The target is a DUF5753 domain-containing protein from Lentzea.

Target sequence: MRLRTVVEHLNAAATMTCWHTHMVPLFLQTSDYMRAVLHASSTASGDELEARVQARLAMQELLQNVVKSTFVIHELALRLMVGGAEVQSAQVLHLMFMANRQNITVRIVPAANGAHAGLAGPFTRLTFAKYEPLIWVETENSSLFAEADAAIEGYERVIRALDDDALDVDASKELMVRLYENLCVNY

Starting minibinder: MSERIFLAALQIARDYAREARRYGDSADVDFDPSSPFLRFIILLYRELAEAPEEDPDRIYDAVLDNLTPEEREEFAENESLRELVRELLEEA

Structure prediction before any mutation:
Amino acid sequence: MRLRTVVEHLNAAATMTCWHTHMVPLFLQTSDYMRAVLHASSTASGDELEARVQARLAMQELLQNVVKSTFVIHELALRLMVGGAEVQSAQVLHLMFMANRQNITVRIVPAANGAHAGLAGPFTRLTFAKYEPLIWVETENSSLFAEADAAIEGYERVIRALDDDALDVDASKELMVRLYENLCVNY
Amino acid sequence: MSERIFLAALQIARDYAREARRYGDSADVDFDPSSPFLRFIILLYRELAEAPEEDPDRIYDAVLDNLTPEEREEFAENESLRELVRELLEEA
Repeated sequence: MRLRTVVEHLNAAATMTCWHTHMVPLFLQTSDYMRAVLHASSTASGDELEARVQARLAMQELLQNVVKSTFVIHELALRLMVGGAEVQSAQVLHLMFMANRQNITVRIVPAANGAHAGLAGPFTRLTFAKYEPLIWVETENSSLFAEADAAIEGYERVIRALDDDALDVDASKELMVRLYENLCVNY
Repeated sequence: MSERIFLAALQIARDYAREARRYGDSADVDFDPSSPFLRFIILLYRELAEAPEEDPDRIYDAVLDNLTPEEREEFAENESLRELVRELLEEA
């Protein structure tokens, strides 16, 4: 039920803007990264773990339905070692390839900038051709959707502040290359 | 670099190239690589995405032809890498 509601919104969405603080956005994760996250954050194993991975991979395919997707990712999300150097390096390389797709923009907020407007946590804004924007937040146990004008305005102020703070596309790509190559040299 | 990191990178390049071929429109890759290995990966993606078929040795040789002479020295006589790429492209 909850997954189908997200599916309906993504199928209708014109744009998506994601903010992620501490791990790679679901839509940009490799399957090995997904396994590592689920292993660390849950008790799932074996067939249950694989079923959860497959459900997440199925949700990723919905990204192709969105006309334009922007991912604003904090640098620390790319530095947190998930699944060891093999998994993490592959995840960063995957992100580099995804950043070159026409409908995808990746911008990184550098850790050196310190505190930022997004400290309250990750979220996704969806916009639509015919109706008002929606904020989508995933928690441990639920999907939360905010539609009230005041909530939307608050999240849009956060997005504007992060937009000012983030590296441009080319500088973001340069940082991803440096992070990837550092993993290759040191491990 | 560990062998597992190397293999994972080859798999990602292959998978992206196969997706590009399937849909007939490859995304351009405009990173400025600072290492010969990353250039190899980017060139492998490009050659695979544009090839009429996945002939491993022809693709490998095309990648070598697009490296600088200095970069080529790391890959030209690496028969184990060539074999790895061959095995990788023979996977369904």

All structures and outcomes here are computed predictions, not measurements, and real binding may differ.

## Round 1: Positions 27 and 31

With Ala27→Ser/Phe31→Leu, the binder is predicted to bind more tightly than the starting design. Its Phe31 lies against target Met96, Lys173 and Val177, and the smaller leucine keeps all but Val177. Position 27 has no lasting contact either way, and binder Tyr16 leaves target Met98. These contacts don't explain the gain. Both loop replacements carry forward.

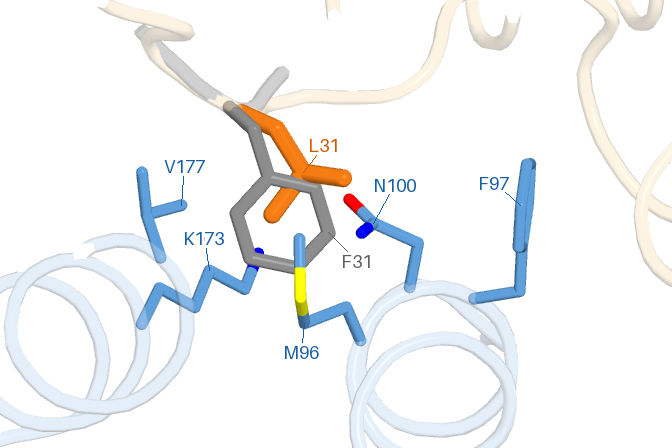
Phe31→Leu near target Met96, Lys173 and Val177, with the old side chain gray, the new one orange and target residues blue. Only one of the repeated predictions is pictured each time, with dashes for its possible hydrogen bonds; the text follows the consensus of the predictions, so the two can differ.

## Round 2: Positions 2 and 34

Ser2→Tyr/Ser34→Tyr is expected to hurt relative to the best design so far. Binder Tyr34 reaches target Glu174, Val177 and Arg178 but gives up serine's side-chain hydrogen bond to Glu181. Position 2 loses its backbone hydrogen bond to target Tyr187. The lost bonds may outweigh the added surface, and both serines stay.

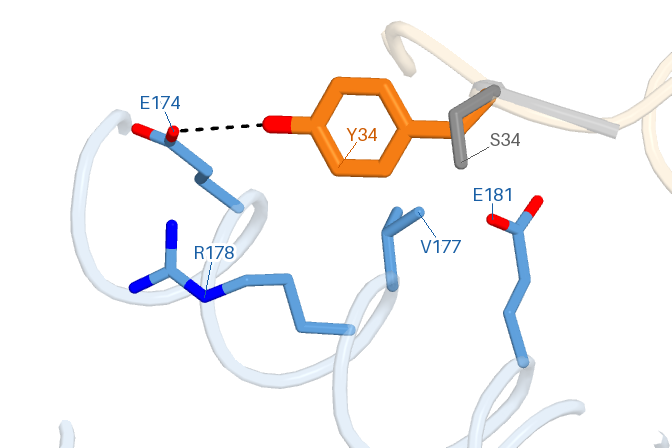
Ser34→Tyr beside target Glu174, Val177, Arg178 and Glu181.

## Round 3: Positions 9 and 16

Ala9→Val/Tyr16→Asp is expected to make a much weaker binder and is dropped. The variant has no reliable placement on the target. Binder Tyr16 had rested on target Phe97 and Arg101, packing that a short, charged aspartate probably cannot supply. Valine may also crowd the spot where Ala9 grazes target Leu93 and Tyr180.

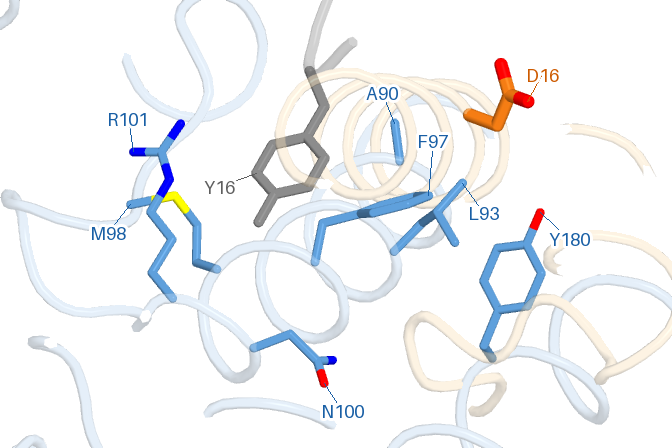
Tyr16→Asp laid onto the earlier pose, with target Phe97, Met98 and Arg101.

## Round 4: Positions 25 and 31

The Asp25→Asn/Leu31→Gln variant is predicted to bind far more weakly and is set aside. Its position on the target is uncertain. Neutral asparagine cannot keep Asp25's salt bridge to target Arg101, while glutamine brings a polar amide to where Leu31 meets target Met96 and Lys173. Either could be responsible.

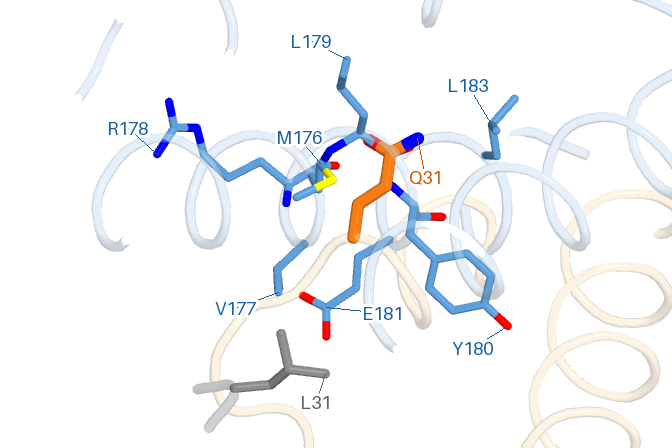
Leu31→Gln overlaid on the earlier pose, with target Val177, Tyr180 and Glu181.

## Round 5: Positions 1 and 5

Met1→Tyr/Ile5→Val is expected to weaken binding, so neither is kept. Binder residue 1 still touches target Cys184. Valine, a carbon shorter than isoleucine, holds target Glu86 but loses Ala85 and Tyr187, and binder Ser2's backbone bond to Tyr187 goes too. Isoleucine's reach may help seat this end of the helix.

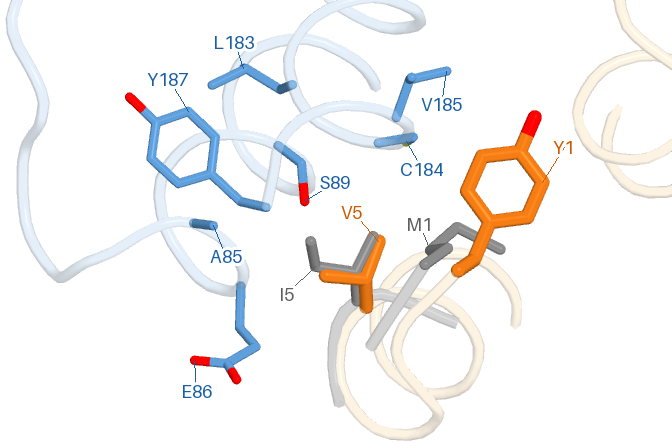
Met1→Tyr/Ile5→Val among target Ala85, Glu86, Cys184 and Tyr187.

## Round 6: Positions 30 and 38

Asp30→Gln/Leu38→Trp is expected to hurt badly and is discarded. No dependable complex emerges. Binder Leu38 nestles among target Met96, Val177, Tyr180 and Glu181, where tryptophan may be too bulky. Glutamine also removes Asp30's charge, which sits near both an attracting Lys173 and a repelling Asp170 on the target.

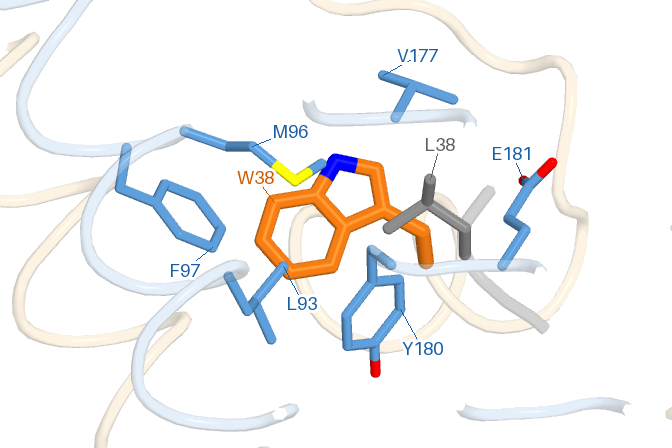
Leu38→Trp laid onto the earlier pose, among target Met96, Val177, Tyr180 and Glu181.

## Round 7: Positions 4 and 33

With Arg4→His/Pro33→His, the design is predicted to bind more weakly, and the pair is dropped. Binder Arg4's salt bridge to target Glu86 becomes a hydrogen bond, plausibly a poorer match because histidine is mostly neutral. Position 33 stays peripheral. Elsewhere, binder Tyr16 gains contact with target His94 while Ile12 loses it.

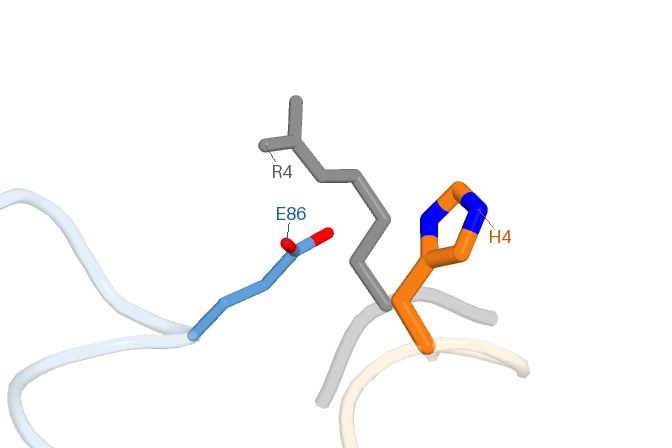
Arg4→His next to target Glu86.

## Round 8: Positions 1 and 23

Met1→His/Tyr23→Phe is expected to give a far weaker binder and goes no further. Binder Met1 had touched target Cys184, and Tyr23 had leaned on target Arg101. Histidine is more polar than methionine and phenylalanine lacks tyrosine's hydroxyl, but without a trustworthy bound structure the cause is unclear.

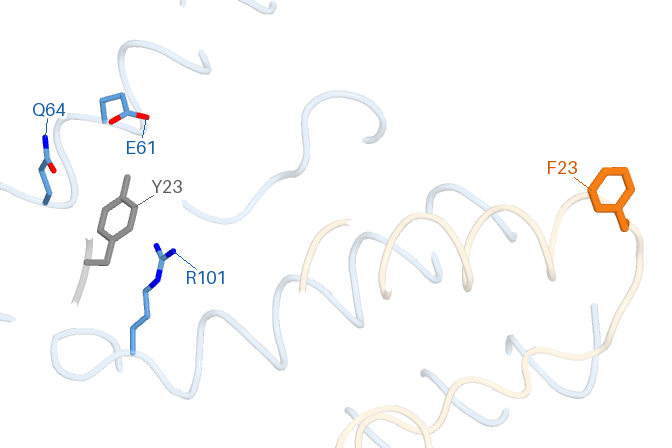
Tyr23→Phe overlaid on the earlier pose, with target Glu61, Gln64 and Arg101.

## Round 9: Positions 4 and 37

Much weaker binding is predicted for Arg4→Ile/Phe37→Tyr, so the best design so far stands. The binder shifts, and neither new side chain keeps hold of the target. Isoleucine cannot replace Arg4's charge pairing with target Glu86, a plausible cost. Binder Phe37 had only brushed target Tyr180, though its replacement may contribute.

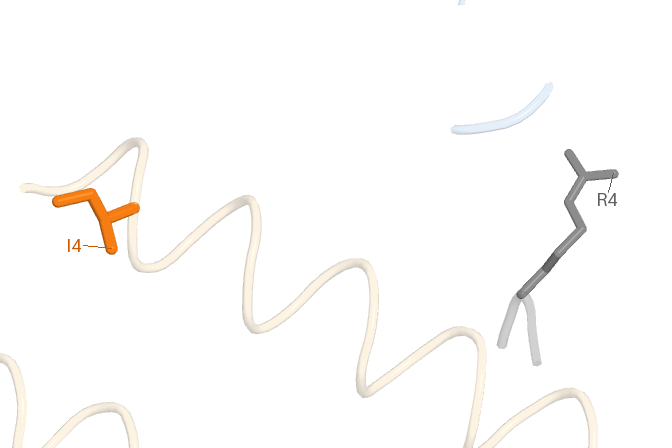
Arg4→Ile with the old binder laid onto the new pose and no target residue close enough to draw.

## Round 10: Positions 16 and 35

Tyr16→Glu/Ser35→Glu is expected to hurt severely and is not kept. The binder cannot be placed with confidence. Position 16 again trades its ring against target Phe97 for an acid. Binder Ser35 had hydrogen-bonded to target Glu181, which would probably repel another glutamate.

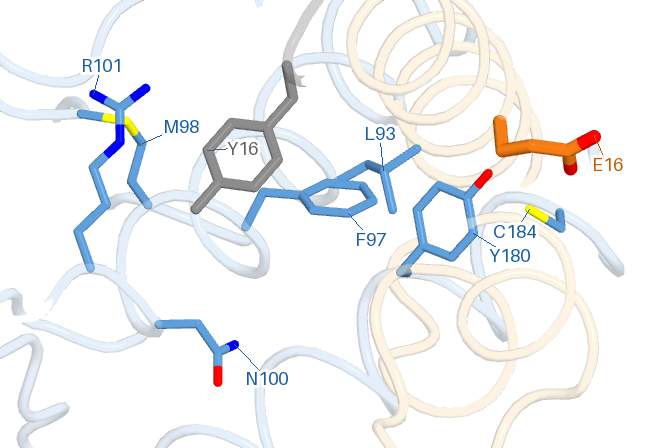
Tyr16→Glu laid onto the earlier pose, with target Phe97, Met98 and Arg101.

## Round 11: Positions 9 and 34

Ala9→Lys/Ser34→Gln is predicted to bind far more weakly and is rejected. The bound arrangement is uncertain. A long, charged lysine may fit poorly beside target Leu93 and Tyr180, and glutamine may be too long to reproduce Ser34's hydrogen bond to target Glu181.

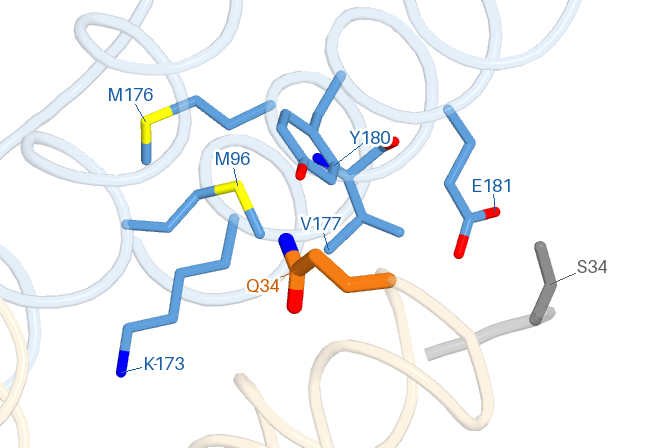
Ser34→Gln overlaid on the earlier pose, with target Val177, Tyr180 and Glu181.

## Round 12: Positions 1 and 29

Met1→Ile/Val29→Ile is expected to be a much weaker binder, and neither replacement stays. Binder Ile29 keeps target Phe97 and adds Asn100, but Ile1 lets go of target Cys184, and binder Ser2 and Ile5 both lose Tyr187. The loosened N-terminus may explain the drop.

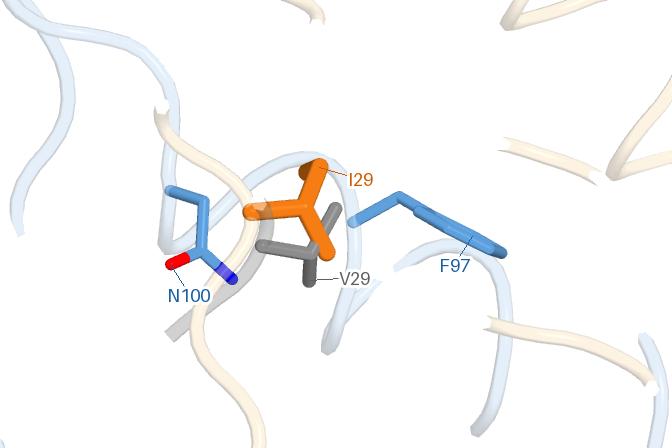
Val29→Ile beside target Phe97 and Asn100.

## Round 13: Positions 19 and 35

Glu19→Ala/Ser35→Asp is expected to hurt a great deal and is dropped. The binder moves, and position 35 loses its backbone and side-chain hydrogen bonds to target Glu181. As with glutamate here, charge repulsion is a likely cause. Binder Glu19 had only a glancing contact with target Arg101 to lose.

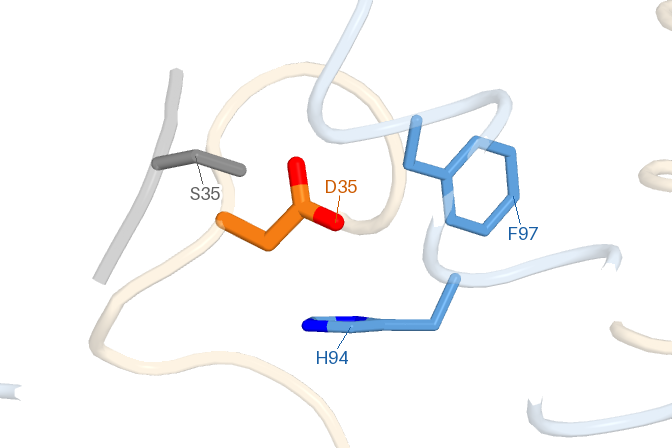
Ser35→Asp with the old binder laid onto the new pose, showing target His94 and Phe97.

## Round 14: Positions 9 and 25

With Ala9→Thr/Asp25→Glu, binding is predicted to be far weaker, and the pair is discarded. No convincing complex forms. Glutamate keeps the charge that pairs with target Arg101, but its length may spoil the geometry. Alternatively, binder position 9 may have no room for threonine.

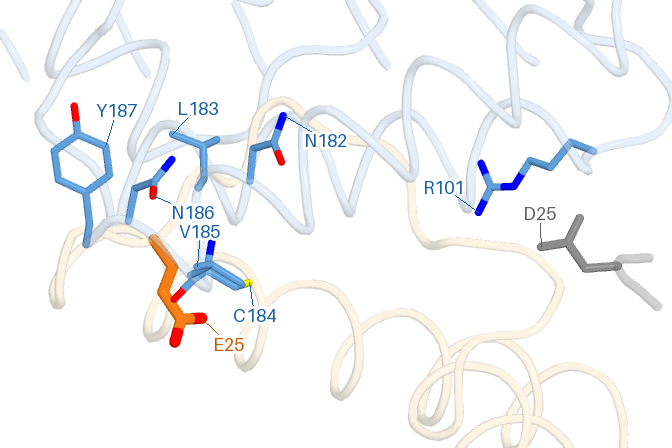
Asp25→Glu laid onto the earlier pose, with target Arg101, Cys184 and Tyr187.

## Round 15: Positions 5 and 19

Ile5→Leu/Glu19→Asp is predicted to bind much more weakly and is set aside. Binder Leu5 touches target Cys184 instead of Ala85, Glu86 and Tyr187, and Ser2 loses its backbone bond to Tyr187. Binder Asp19 lacks glutamate's faint contact with target Arg101. Leucine and isoleucine are the same size, so branching may matter at position 5.

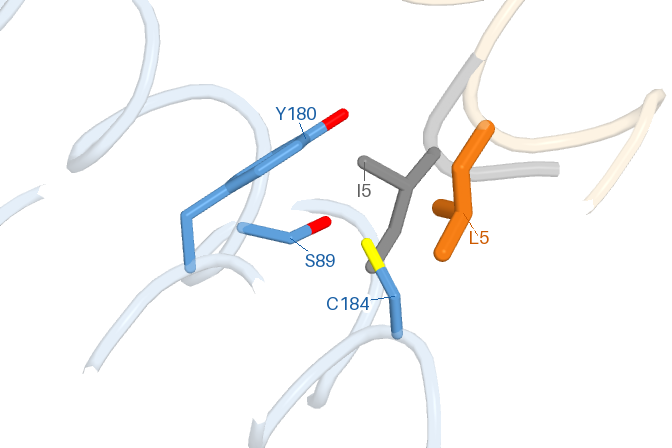
Ile5→Leu with the old binder laid onto the new pose, near target Ser89, Tyr180 and Cys184.

## Round 16: Positions 16 and 32

Tyr16→His/Asp32→Arg is expected to help, and both replacements join the best design so far. Binder His16 keeps a ring against target Phe97, giving up the bond to its backbone and the Arg101 contact for a hydrogen bond to His94 and packing with Met98. Where binder Asp32 merely skimmed target Val177, arginine forms a salt bridge with Glu174. Binder Phe37 also gains target Cys184. Either replacement, or both, could supply the benefit.

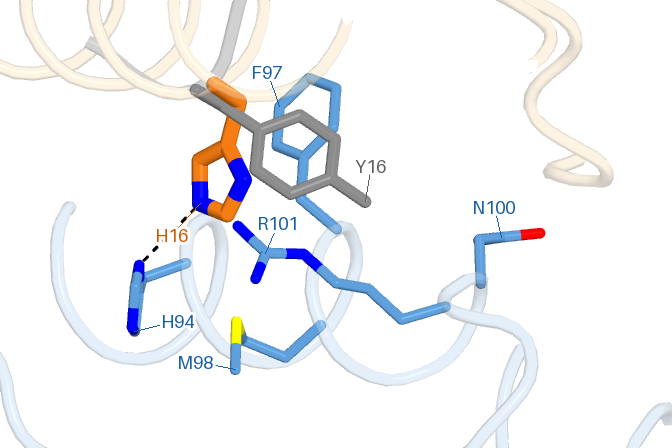
Tyr16→His among target His94, Phe97, Met98 and Arg101.

## Round 17: Positions 19 and 41

Glu19→Lys/Ile41→Asp is expected to make a far weaker binder than the round 16 design and is rejected. Its placement is unreliable. Binder Ile41 had covered target Phe97, a hydrophobic setting where burying aspartate is probably costly. Lysine also brings positive charge toward target Arg101.

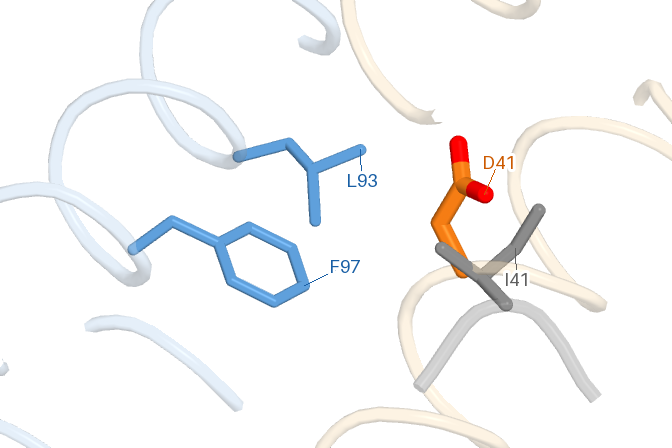
Ile41→Asp near target Leu93 and Phe97.

## Round 18: Positions 12 and 33

Ile12→Trp/Pro33→Ile is predicted to bind more weakly and is not kept. Binder Trp12 retains target Ala90, Leu93, His94 and Phe97 and adds a hydrogen bond to His94, while Ile33 settles against target Val177. However, binder His16 loses target His94, Phe97 and Met98, suggesting that the large ring displaces its neighbor one helical turn away.

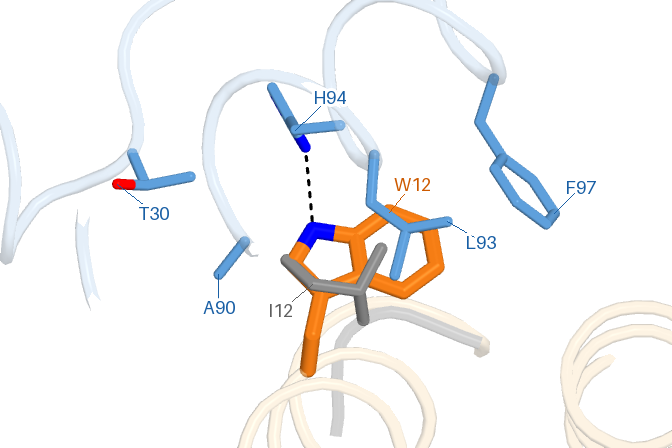
Ile12→Trp among target Ala90, Leu93, His94 and Phe97.

## What the target wants

The best design overall comes from round 16 and carries Tyr16→His/Ala27→Ser/Phe31→Leu/Asp32→Arg. It is predicted to bind more tightly than the start, with a confidently modelled interface.

Final sequence: MSERIFLAALQIARDHAREARRYGDSSDVDLRPSSPFLRFIILLYRELAEAPEEDPDRIYDAVLDNLTPEEREEFAENESLRELVRELLEEA

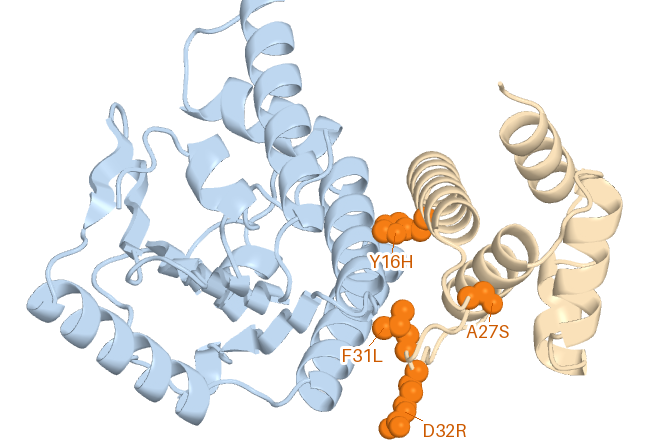
The whole final complex, with the target pale blue, the binder pale orange and side chains that differ from the start as orange spheres.

Because replacements came in pairs, preferences at single positions are inferences. The predictions favor hydrophobic cover for target Phe97, supplied by binder Ile12, Val29, Ile41 and Tyr45, and medium-sized nonpolar side chains against target Met96, supplied by Leu31 and Leu38. Binder position 16 suits a ring that can hydrogen-bond, such as histidine.

Around that core, they favor small serines at 34 and 35 bonding to target Glu181, and arginines at 32 and 4 facing target Glu174 and Glu86. At the binder's N-terminus, the preferred arrangement has Met1 against target Cys184, the Ser2 backbone bonded to Tyr187, and branched Ile5 on Ala85, Glu86 and Tyr187.

The predictions argue against acids at binder positions 16, 35 and 41, a polar amide at 31, anything larger than alanine at 9, and big aromatics at 12, 34 and 38. They also favor leaving binder Asp25 paired with target Arg101, since even its close relatives appeared only in designs predicted to bind far more weakly.